# Tuning a helical minibinder against HoxT

The starting design is a 67-residue minibinder whose three helices all rest against the hydrogenase maturation factor HoxT from Neisseriales.

The target, possibly one domain of the protein: MNPAQTPGPGLEQLFRQIADTRMQGIPILNPALQVQAIGFRQWDGPHGQLWVGVLLTPWFMNLLLLPAAADSLPPVPPGGEVVVQLPGDALPFMAGHEAALGDYRLCSLFSPVLQFVDQASACSTAEEVLKLLFPPAQPAAPDLSRRRLFGLGR

The starting binder: PRWRREVLRTFRRSLRLLRRIARRLGEDVDEAIEESKRFMERSLELLDEISEEFGGDDDMIIMIIIM

Structure prediction before any mutation:
């Protein structure tokens, strides 16, 4: 993966392929959901620039870190976790690797994802998580239309 | 089993995040938590069934739910 390019399209292509192959027919899939990369932006990480965003699939919602500069993800011991201090929380990340992506880090946010009634609700939840973790410089007014994002009141 | 511990660890994180989101949006925090618990119970049932089908392979289940 080219670190200078936003990773969303590459992530979506890879995980759509996984959804159509090794995950096909698995009972914990949420059929209301599709693979979507959400809110990827660059962030000044502790070792250099990182891409940070959410990957949503029919079976997980994960916060991902990918390199945006050389050596910005130092090695993690096999099976190890690293706590990363984000602006809004400190979260444990595990090492991930895919041949098409290279090395990355993941923090599981929701797994499985059966509670999301539709793609819009899952996407809105991911956006709210990103707002908690990367608060905007000036908070936007709450979007009251999102009060039903967790399936409540439907 | 190791997969069960990982799922429950993620669930605890999910609940912490849901509480913060629900409070910011003015949603009923208790209702959000209870709905999440119902879906987690259903998820554990399905994962138990998958685990039986795959001979209790923890690494396979963990790969399914995280990767």
């Amino acid at each position: 993966m080219n670190p200078a390019q936003t990773p969303g399209p590459g992530l979506e292509q890879l995980f759509r392929q996984i959804a159509d192959t090794r995950m096909q027919g698995i009972p914990i899939l949420n059929p209301a959901l599709q693979v979507q990369a959400i809110g990827f932006r660059q962030w000044d990480g502790p070792h250099g620039q990182l891409w940070v965003g959410v990957l949503l699939t029919p079976w997980f919602m994960n916060l991902l870190l990918l390199p945006a500069a050389a050596d910005s993800l130092p090695p993690v011991p096999p099976g190890g976790e690293v706590v990363v201090q984000l602006p809004g929380d400190a979260l444990p990340f595990m090492a991930g690797h895919e041949a098409a992506l290279g090395d990355y880090r993941l923090c599981s946010l929701f797994s499985p994802v059966l509670q999301f009634v539709d793609q819009a609700s899952a996407c809105s939840t991911a956006e709210e998580v990103l707002k908690l973790l990367f608060p905007p410089a000036q908070p936007a007014a709450p979007d009251l239309s999102r009060r039903r994002l967790f399936g409540l009141g439907r | 089993p190791r997969w069960r511990r990982e799922v429950l660890r993620t669930f605890r994180r999910s609940l912490r995040l849901l509480r913060r989101i629900a409070r910011r949006l003015g949603e009923d925090v208790d209702e959000a938590i209870e709905e999440s618990k119902r879906f987690m119970e259903r998820s554990l049932e399905l994962l138990d069934e998958i685990s039986e089908e795959f001979g209790g392979d923890d690494d396979m289940i963990i790969m399914i739910i995280i990767m």

Helix 1 lies across target strand residues C107 to F110 and reaches the helix carrying target E128 and L132. Helix 2 covers target loops around I28 and P112, while helix 3 makes backbone hydrogen bonds to target W59, N62 and S111.

All structures and binding effects here come from computation, not experiment. Each variant is compared with the parent, the best design so far, and its substitutions carry forward only if it improves on that parent.

## 1. L18H + M67E

In helix 1, L18 sits against target F110 and F150, while the terminal M67 hydrogen-bonds through its backbone to target R22. What happens when both turn polar?

The variant is predicted to bind far more weakly. H18 trades the aromatic rings for target L149, and E67 loses the hydrogen bond. Polar groups probably suit these largely hydrophobic surroundings poorly, though either substitution could dominate.

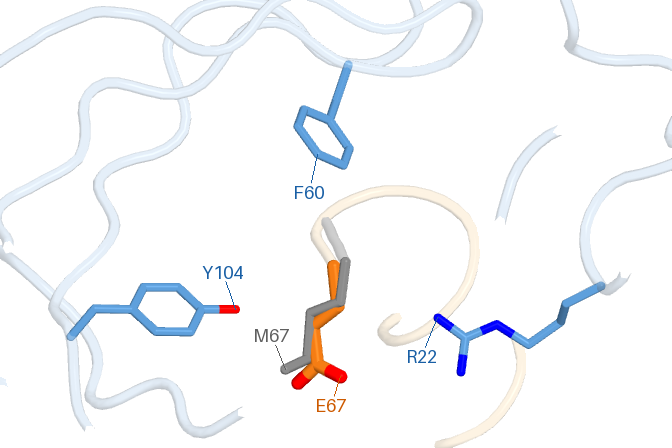
M67E beside target R22, F60 and Y104, with the old side chain gray, the new one orange and target residues blue. The close-ups each come from a single predicted structure, whose polar contacts are dashed; a bond that most other predictions lack is treated as absent in the text.

## 2. R9V + L17I

On helix 1, R9 forms a salt bridge with target E81, and L17 grazes target D89, L109 and L132. How do two beta-branched replacements fare?

Predicted binding is about the same. V9 has no steady contact and I17 still touches only lightly. Binder R16 gains a salt bridge to target D89, which may offset the lost one.

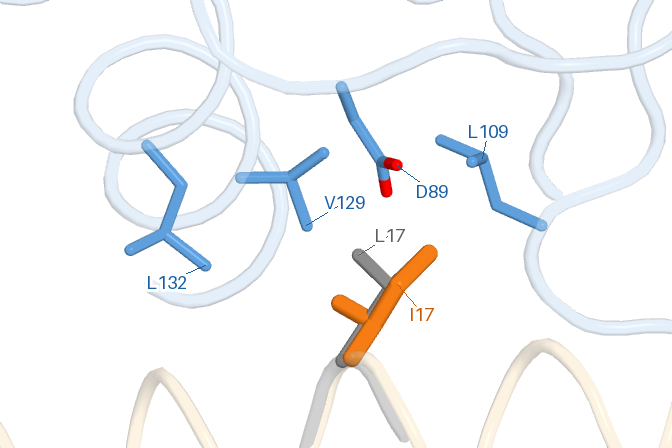
L17I among target D89, L109, V129 and L132.

## 3. L18F + E27L

Binder L18 meets target F110 and F150, and E27, in the following loop, leans on target R147. What does more hydrophobic bulk do?

The modelled interface deteriorates. F18 contacts target L149 and F150 but leaves F110, while L27 only skims the surface. The ring may fit this spot less neatly than leucine.

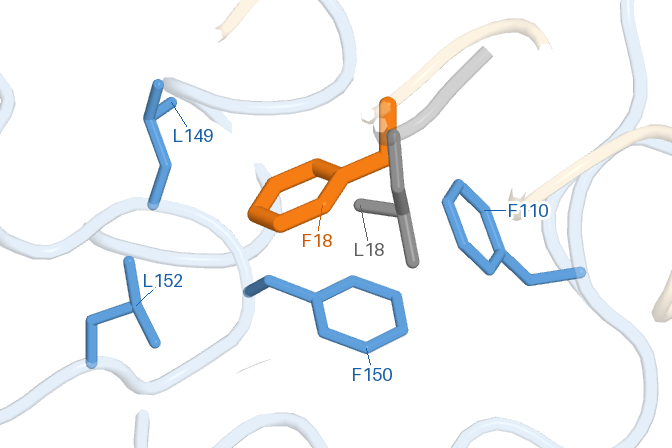
L18F with target F110, L149, F150 and L152.

## 4. R13N + I64F

R13 in helix 1 lies along target L91, P92 and C107 and hydrogen-bonds to the target S108 backbone. I64 in helix 3 touches target M23 and I28, with a backbone bond to target W59. What if one shrinks and the other grows?

This pair is predicted to bind far worse. N13 scarcely reaches target P92, and F64 keeps its packing but loses the backbone bond. Asparagine is probably too short for arginine's job, although F64 may share the blame.

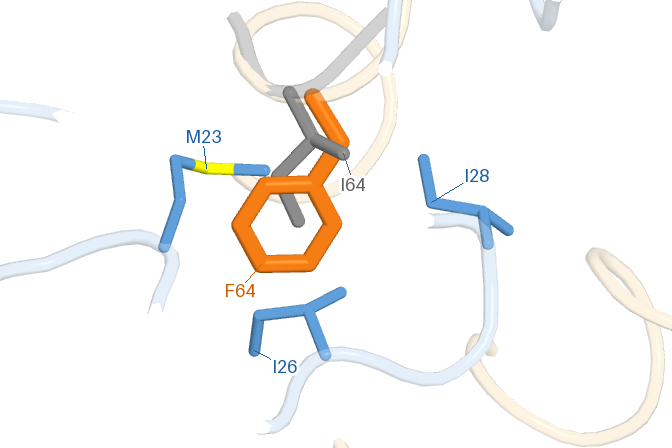
I64F beside target M23, I26 and I28.

## 5. E27I + M63R

The binder's loop residue E27 touches target R147, and M63 in helix 3 touches target R22. Does removing one charge and adding another matter?

Predicted binding hardly moves. I27 contacts target R147 and L149, while R63 sits near the like-charged target R22. Added packing and repulsion may roughly cancel.

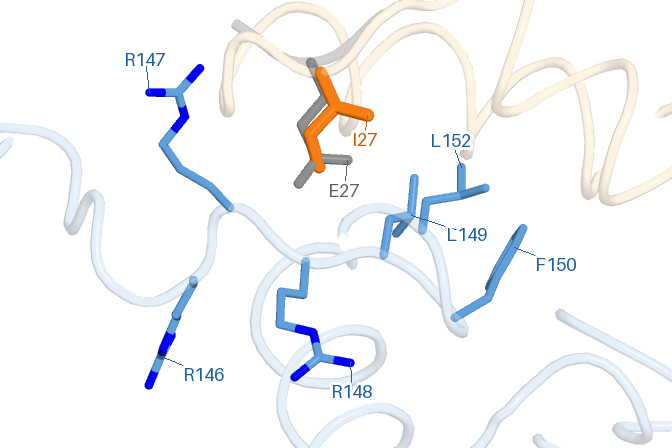
E27I near target R146, R147, R148 and L149.

## 6. R20F + F39L

R20 in helix 1 pairs with target D89, hydrogen-bonds to the target G88 backbone and rests on target L132. F39 in helix 2 covers target L114 and Q115. How does adding one ring and removing another play out?

The modelled interface deteriorates sharply. F20 retains only target L132, L39 retains only target Q115, and binder R24 loses its hydrogen bond to target E128. The rigid ring may unsettle its neighbors, so the lost salt bridge need not be the cause.

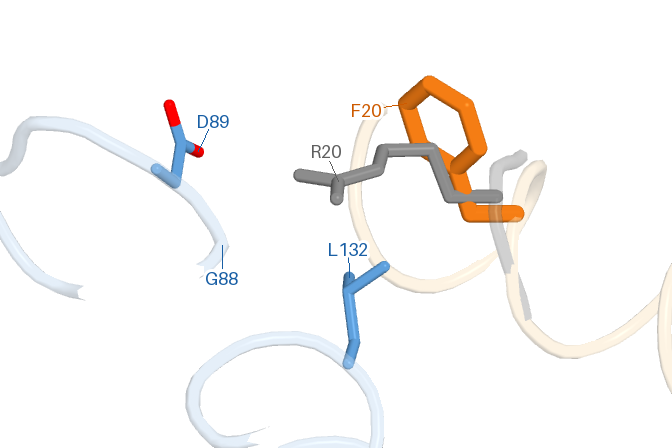
R20F with target G88, D89 and L132.

## 7. I65Y + M67L

Near the binder's C-terminus, the backbones of I65 and M67 bond to target S111 and R22, respectively. How does this end respond to new side chains?

The variant is predicted to bind worse. Y65 now bonds to target N62 and contacts target M94, L106 and S108. Binder I64 takes over the bond to target S111, and L67 moves to target M23. The segment seems to slip by one residue into a less favorable position.

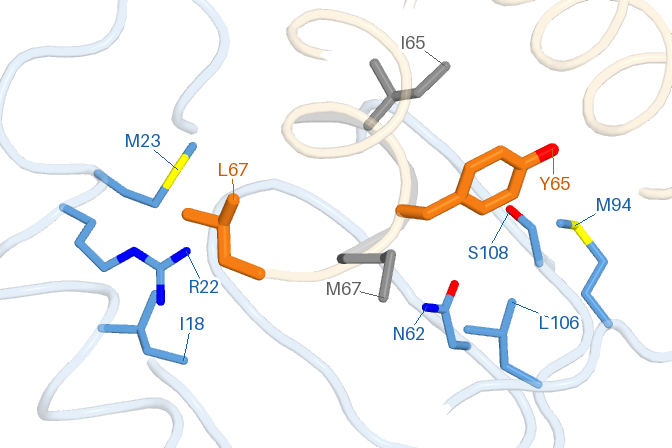
I65Y + M67L near target R22, M23, N62 and M94, with the old binder laid onto the new pose.

## 8. E6V + L25R

At opposite ends of helix 1, E6 sits near the like-charged target E81, and L25 touches target E128. What comes of making this helix more positive?

The design is predicted to bind more tightly and becomes the parent. V6 has no steady contact, R25 lies against target R146, and binder R16 pairs with target D89. Less repulsion from this acidic face is a plausible reason, but neither substitution is tested alone.

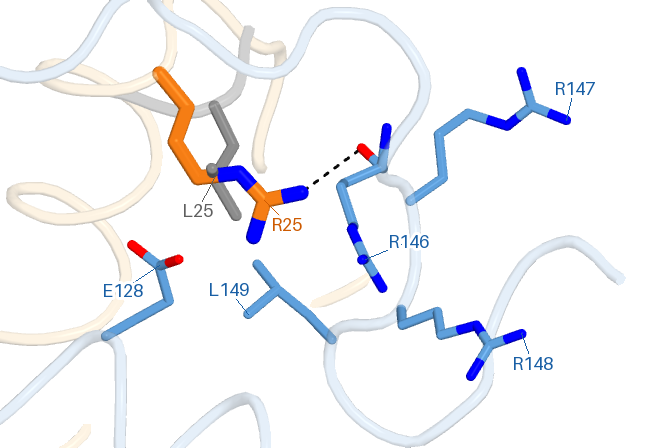
L25R near target E128, R146, R147 and L149.

## 9. R25E + M67L

In the new parent, R25 meets target R146, and M67 brushes a target patch including F15, R22 and W59. What does a charge reversal do alongside a terminal leucine?

Binding is predicted to weaken. L67 gains packing against target F15 and a backbone bond to target R22, but E25 sits close to target E128. Repulsion between those acids is the likely cost.

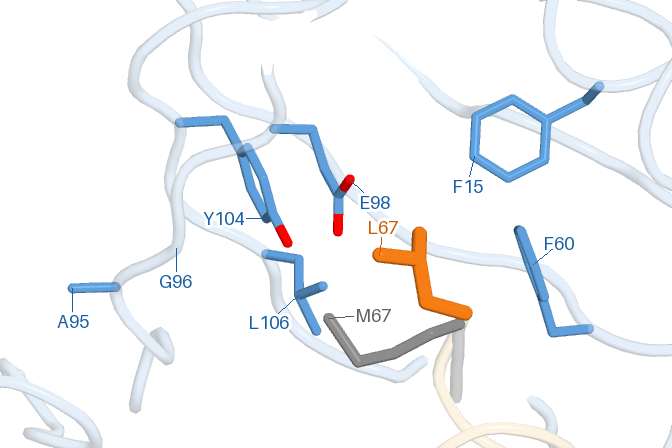
M67L among target F15, F60, Y104 and L106.

## 10. R13K + S14M

Midway along helix 1, R13 contacts target P92, C107 and the S108 backbone, while S14 touches target F110. Can lysine and methionine stand in?

The variant is predicted to bind worse. K13 preserves the hydrogen bond and M14 still meets target F110, but binder L18 loses that ring. Methionine may crowd it out, or lysine may be an imperfect stand-in.

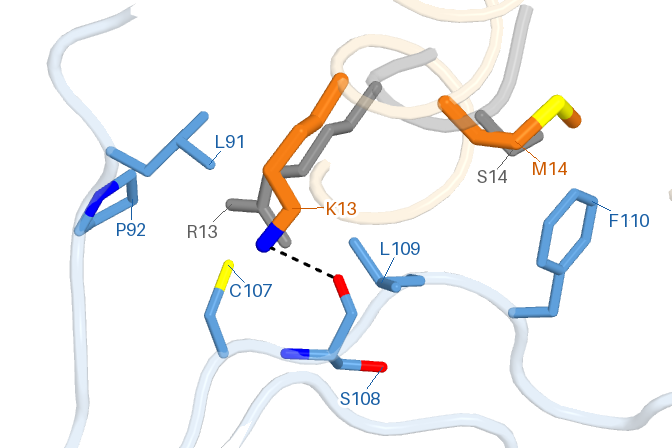
R13K + S14M with target P92, C107, S108 and F110.

## 11. L17I + I66E

Binder L17 lightly touches target L109, V129 and L132. I66 in helix 3 rests on target M94 and L106, its backbone bonded to target N62. How do an isomer and an acid fare?

The modelled interface is about as good as before. I17 keeps the same light contacts, and E66 loses the packing but holds the hydrogen bond. The backbone may matter more than the side chain at 66.

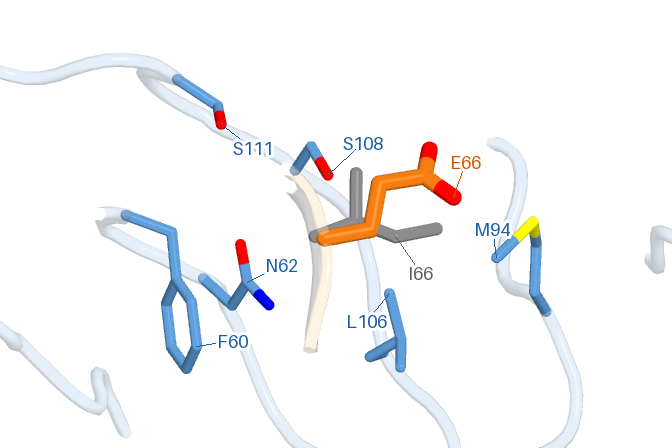
I66E beside target N62, M94 and L106.

## 12. V7T + F39V

V7 in helix 1 grazes target S111, and binder F39 covers target L114 and Q115. What follows from adding a hydroxyl and trimming a ring?

Predicted binding stays roughly level. Both replacements keep the same partners, and binder T10 gains a hydrogen bond to target S108. Position 39 apparently need not be aromatic.

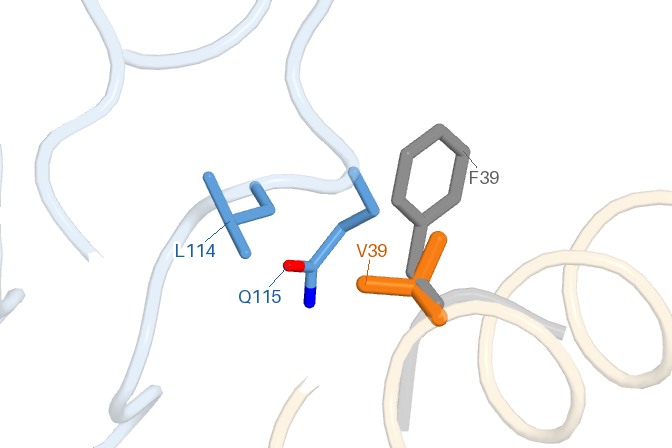
F39V with target L114 and Q115.

## 13. R20E + I65E

Binder R20 engages target G88, D89 and L132, and the I65 backbone bonds to target S111. What do two glutamates do here?

The design is predicted to bind more weakly. E20 keeps only target L132, E65 switches its bond to target N62, and binder R24 loses its salt bridge. An acid facing target D89 and a displaced helix 3 could both contribute.

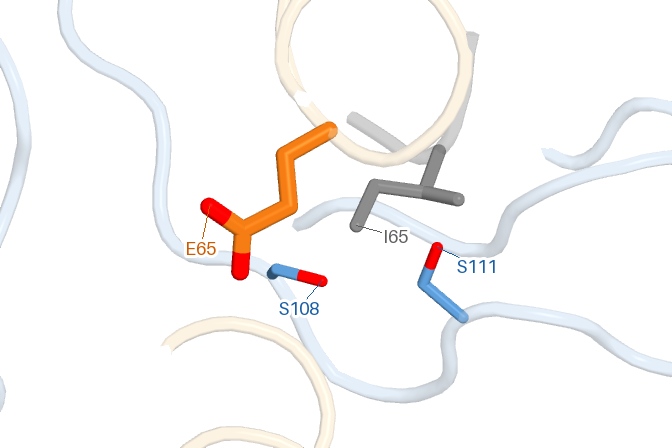
I65E near target S108 and S111, with the old binder laid onto the new pose.

## 14. R13D + R20S

These helix 1 arginines hydrogen-bond to the target backbone at S108 and G88, and R20 also pairs with target D89. Can short polar residues serve?

The modelled interface deteriorates. D13 has no steady contact, and S20 touches only target L132. As in variant 4, losing the reach of R13 is a likely cost.

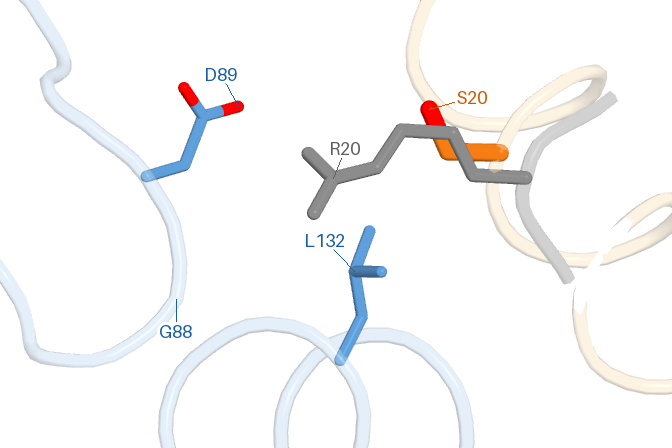
R20S beside target G88, D89 and L132.

## 15. L47M + M67L

L47 in helix 2 nestles against target I28 and P112, while binder M67 sits loosely near target F15 and R22. What if they trade side chains?

The swap is predicted to bind worse. L67 engages target F15 and R22, but M47 only grazes target I28. The loss of leucine's compact fit between two target loops seems the likelier cause.

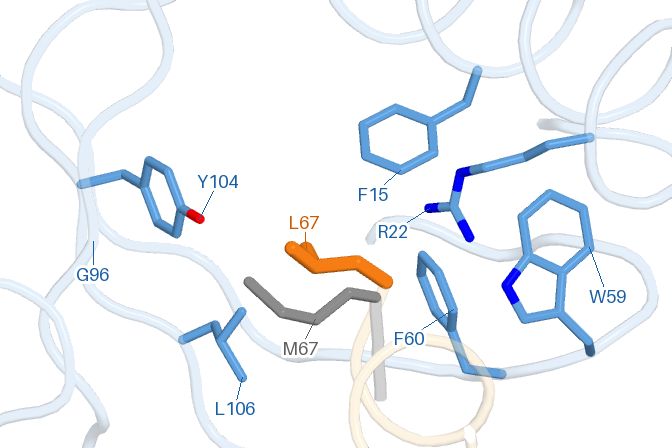
M67L near target F15, R22, W59 and F60.

## 16. T10F + M67L

T10 in helix 1 touches target S108 and F110, and binder M67 skims the patch around target F15. How does the terminal leucine fare with a new ring?

Predicted binding is essentially unchanged. F10 keeps only target S108, while L67 contacts target F15, E98 and R22. Gains and losses may balance, which hints that M67L was not the main problem earlier.

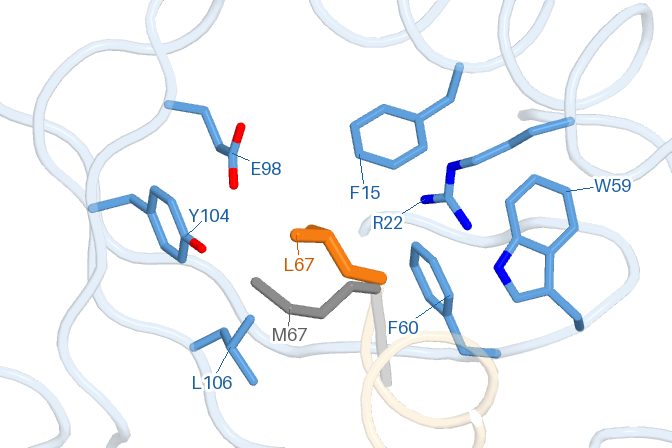
M67L with target F15, R22, E98 and L106.

## 17. I62M + M63K

Neither I62 nor M63, both in helix 3, has a steady target contact in this parent. Does changing them register?

The variant is predicted to bind better and becomes the parent. M62 still has no steady contact, K63 just brushes target R22 and W59, and binder T10 gains target L109. Contacts with target F150 and L152 disappear. These shifts do not clearly explain the gain.

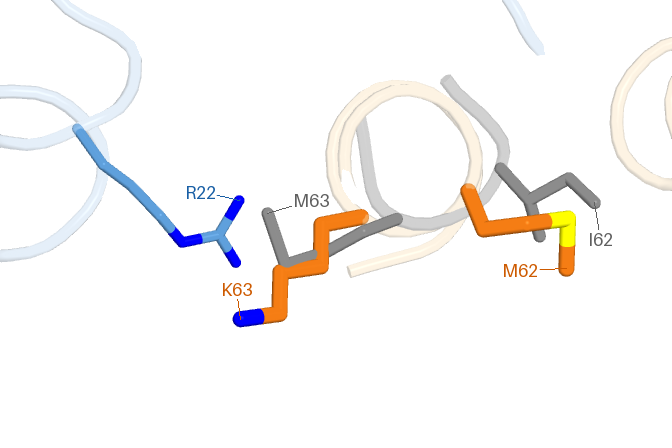
I62M + M63K near target R22.

## 18. M40D + K63W

M40 in helix 2 grazes target S111, and binder K63 lightly touches target R22 and W59. What do an acid and a large ring bring?

Binding is predicted to be weaker. W63 settles against target I18, R22 and M23, but D40 has no steady contact and binder M67 loses its bond to target R22. Tryptophan may displace the terminus, or aspartate may destabilize helix 2.

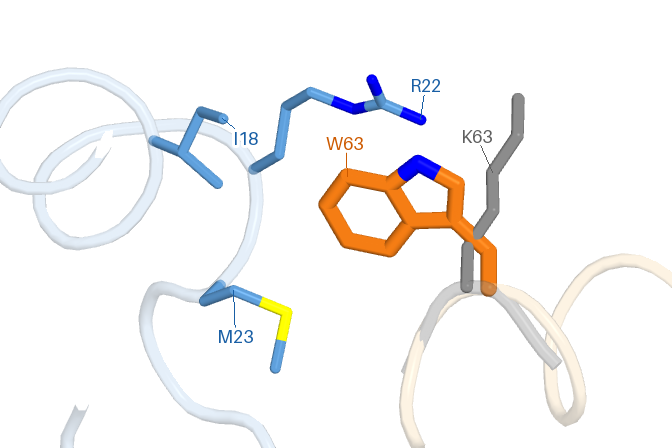
K63W beside target I18, R22 and M23.

## 19. R20A + D48E

Binder R20 contacts target G88, D89 and L132, whereas D48 in helix 2 has no steady partner. What if the first is shortened and the second lengthened?

The variant is predicted to bind about equally well. A20 keeps only target L132, and E48 stays off the interface. Unless E48 compensates, the polar contacts of R20 look dispensable, perhaps because binder R16 also pairs with target D89.

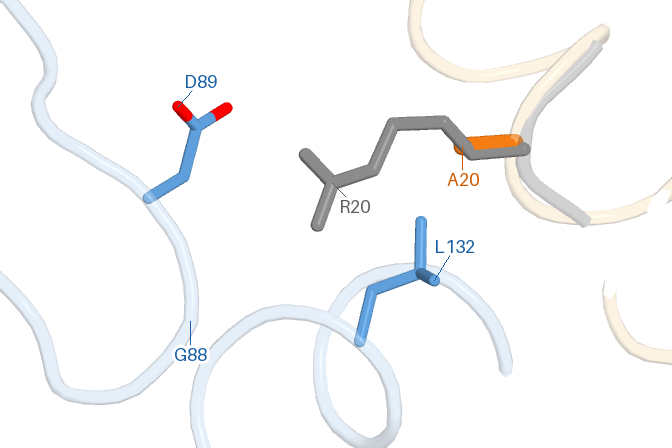
R20A with target G88, D89 and L132.

## What the predictions favor

The best design is variant 17, which carries E6V + L25R + I62M + M63K. It is predicted to bind better than the start, with a confidently modelled interface.

Its sequence: PRWRRVVLRTFRRSLRLLRRIARRRGEDVDEAIEESKRFMERSLELLDEISEEFGGDDDMIMKIIIM

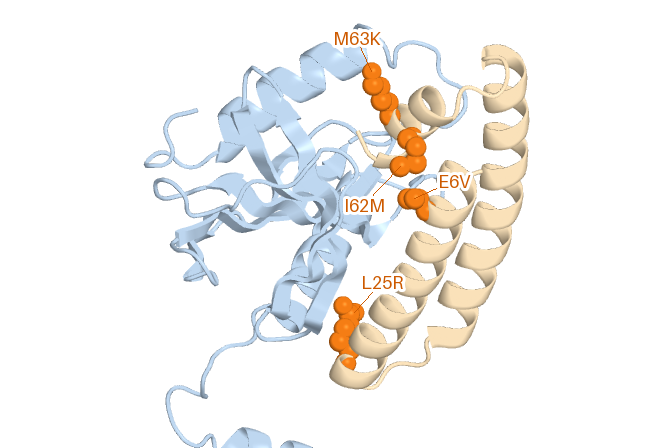
The final complex, with the target pale blue, the binder pale orange and side chains that differ from the start as orange spheres.

Because substitutions come in pairs, lessons about single positions are inferences. On helix 1, the predictions favor arginine at 13, reaching the target S108 backbone, with a small residue at 14 and leucine at 18 against target F110. They also favor positive charge toward the target's acids: in the final model, binder R9 pairs with target E81, R16 and R20 with target D89, and R24 and R25 with target E128. Individual salt bridges can be spared, since valine at 9 and alanine at 20 are tolerated.

Elsewhere, the predictions favor aliphatic side chains at binder positions 46, 47, 50 and 64 around target I28, and a C-terminus whose backbone stays aligned with target S111, N62 and R22. Binder position 39 accepts valine, and 66 accepts glutamate.

The changes to avoid are acids facing target E81, D89 or E128, short residues at binder position 13, and replacements at 65 that shift the backbone bonds. Aromatic rings at binder positions 18, 20, 63, 64 and 65 appear only in variants predicted to bind worse, even when they add contacts.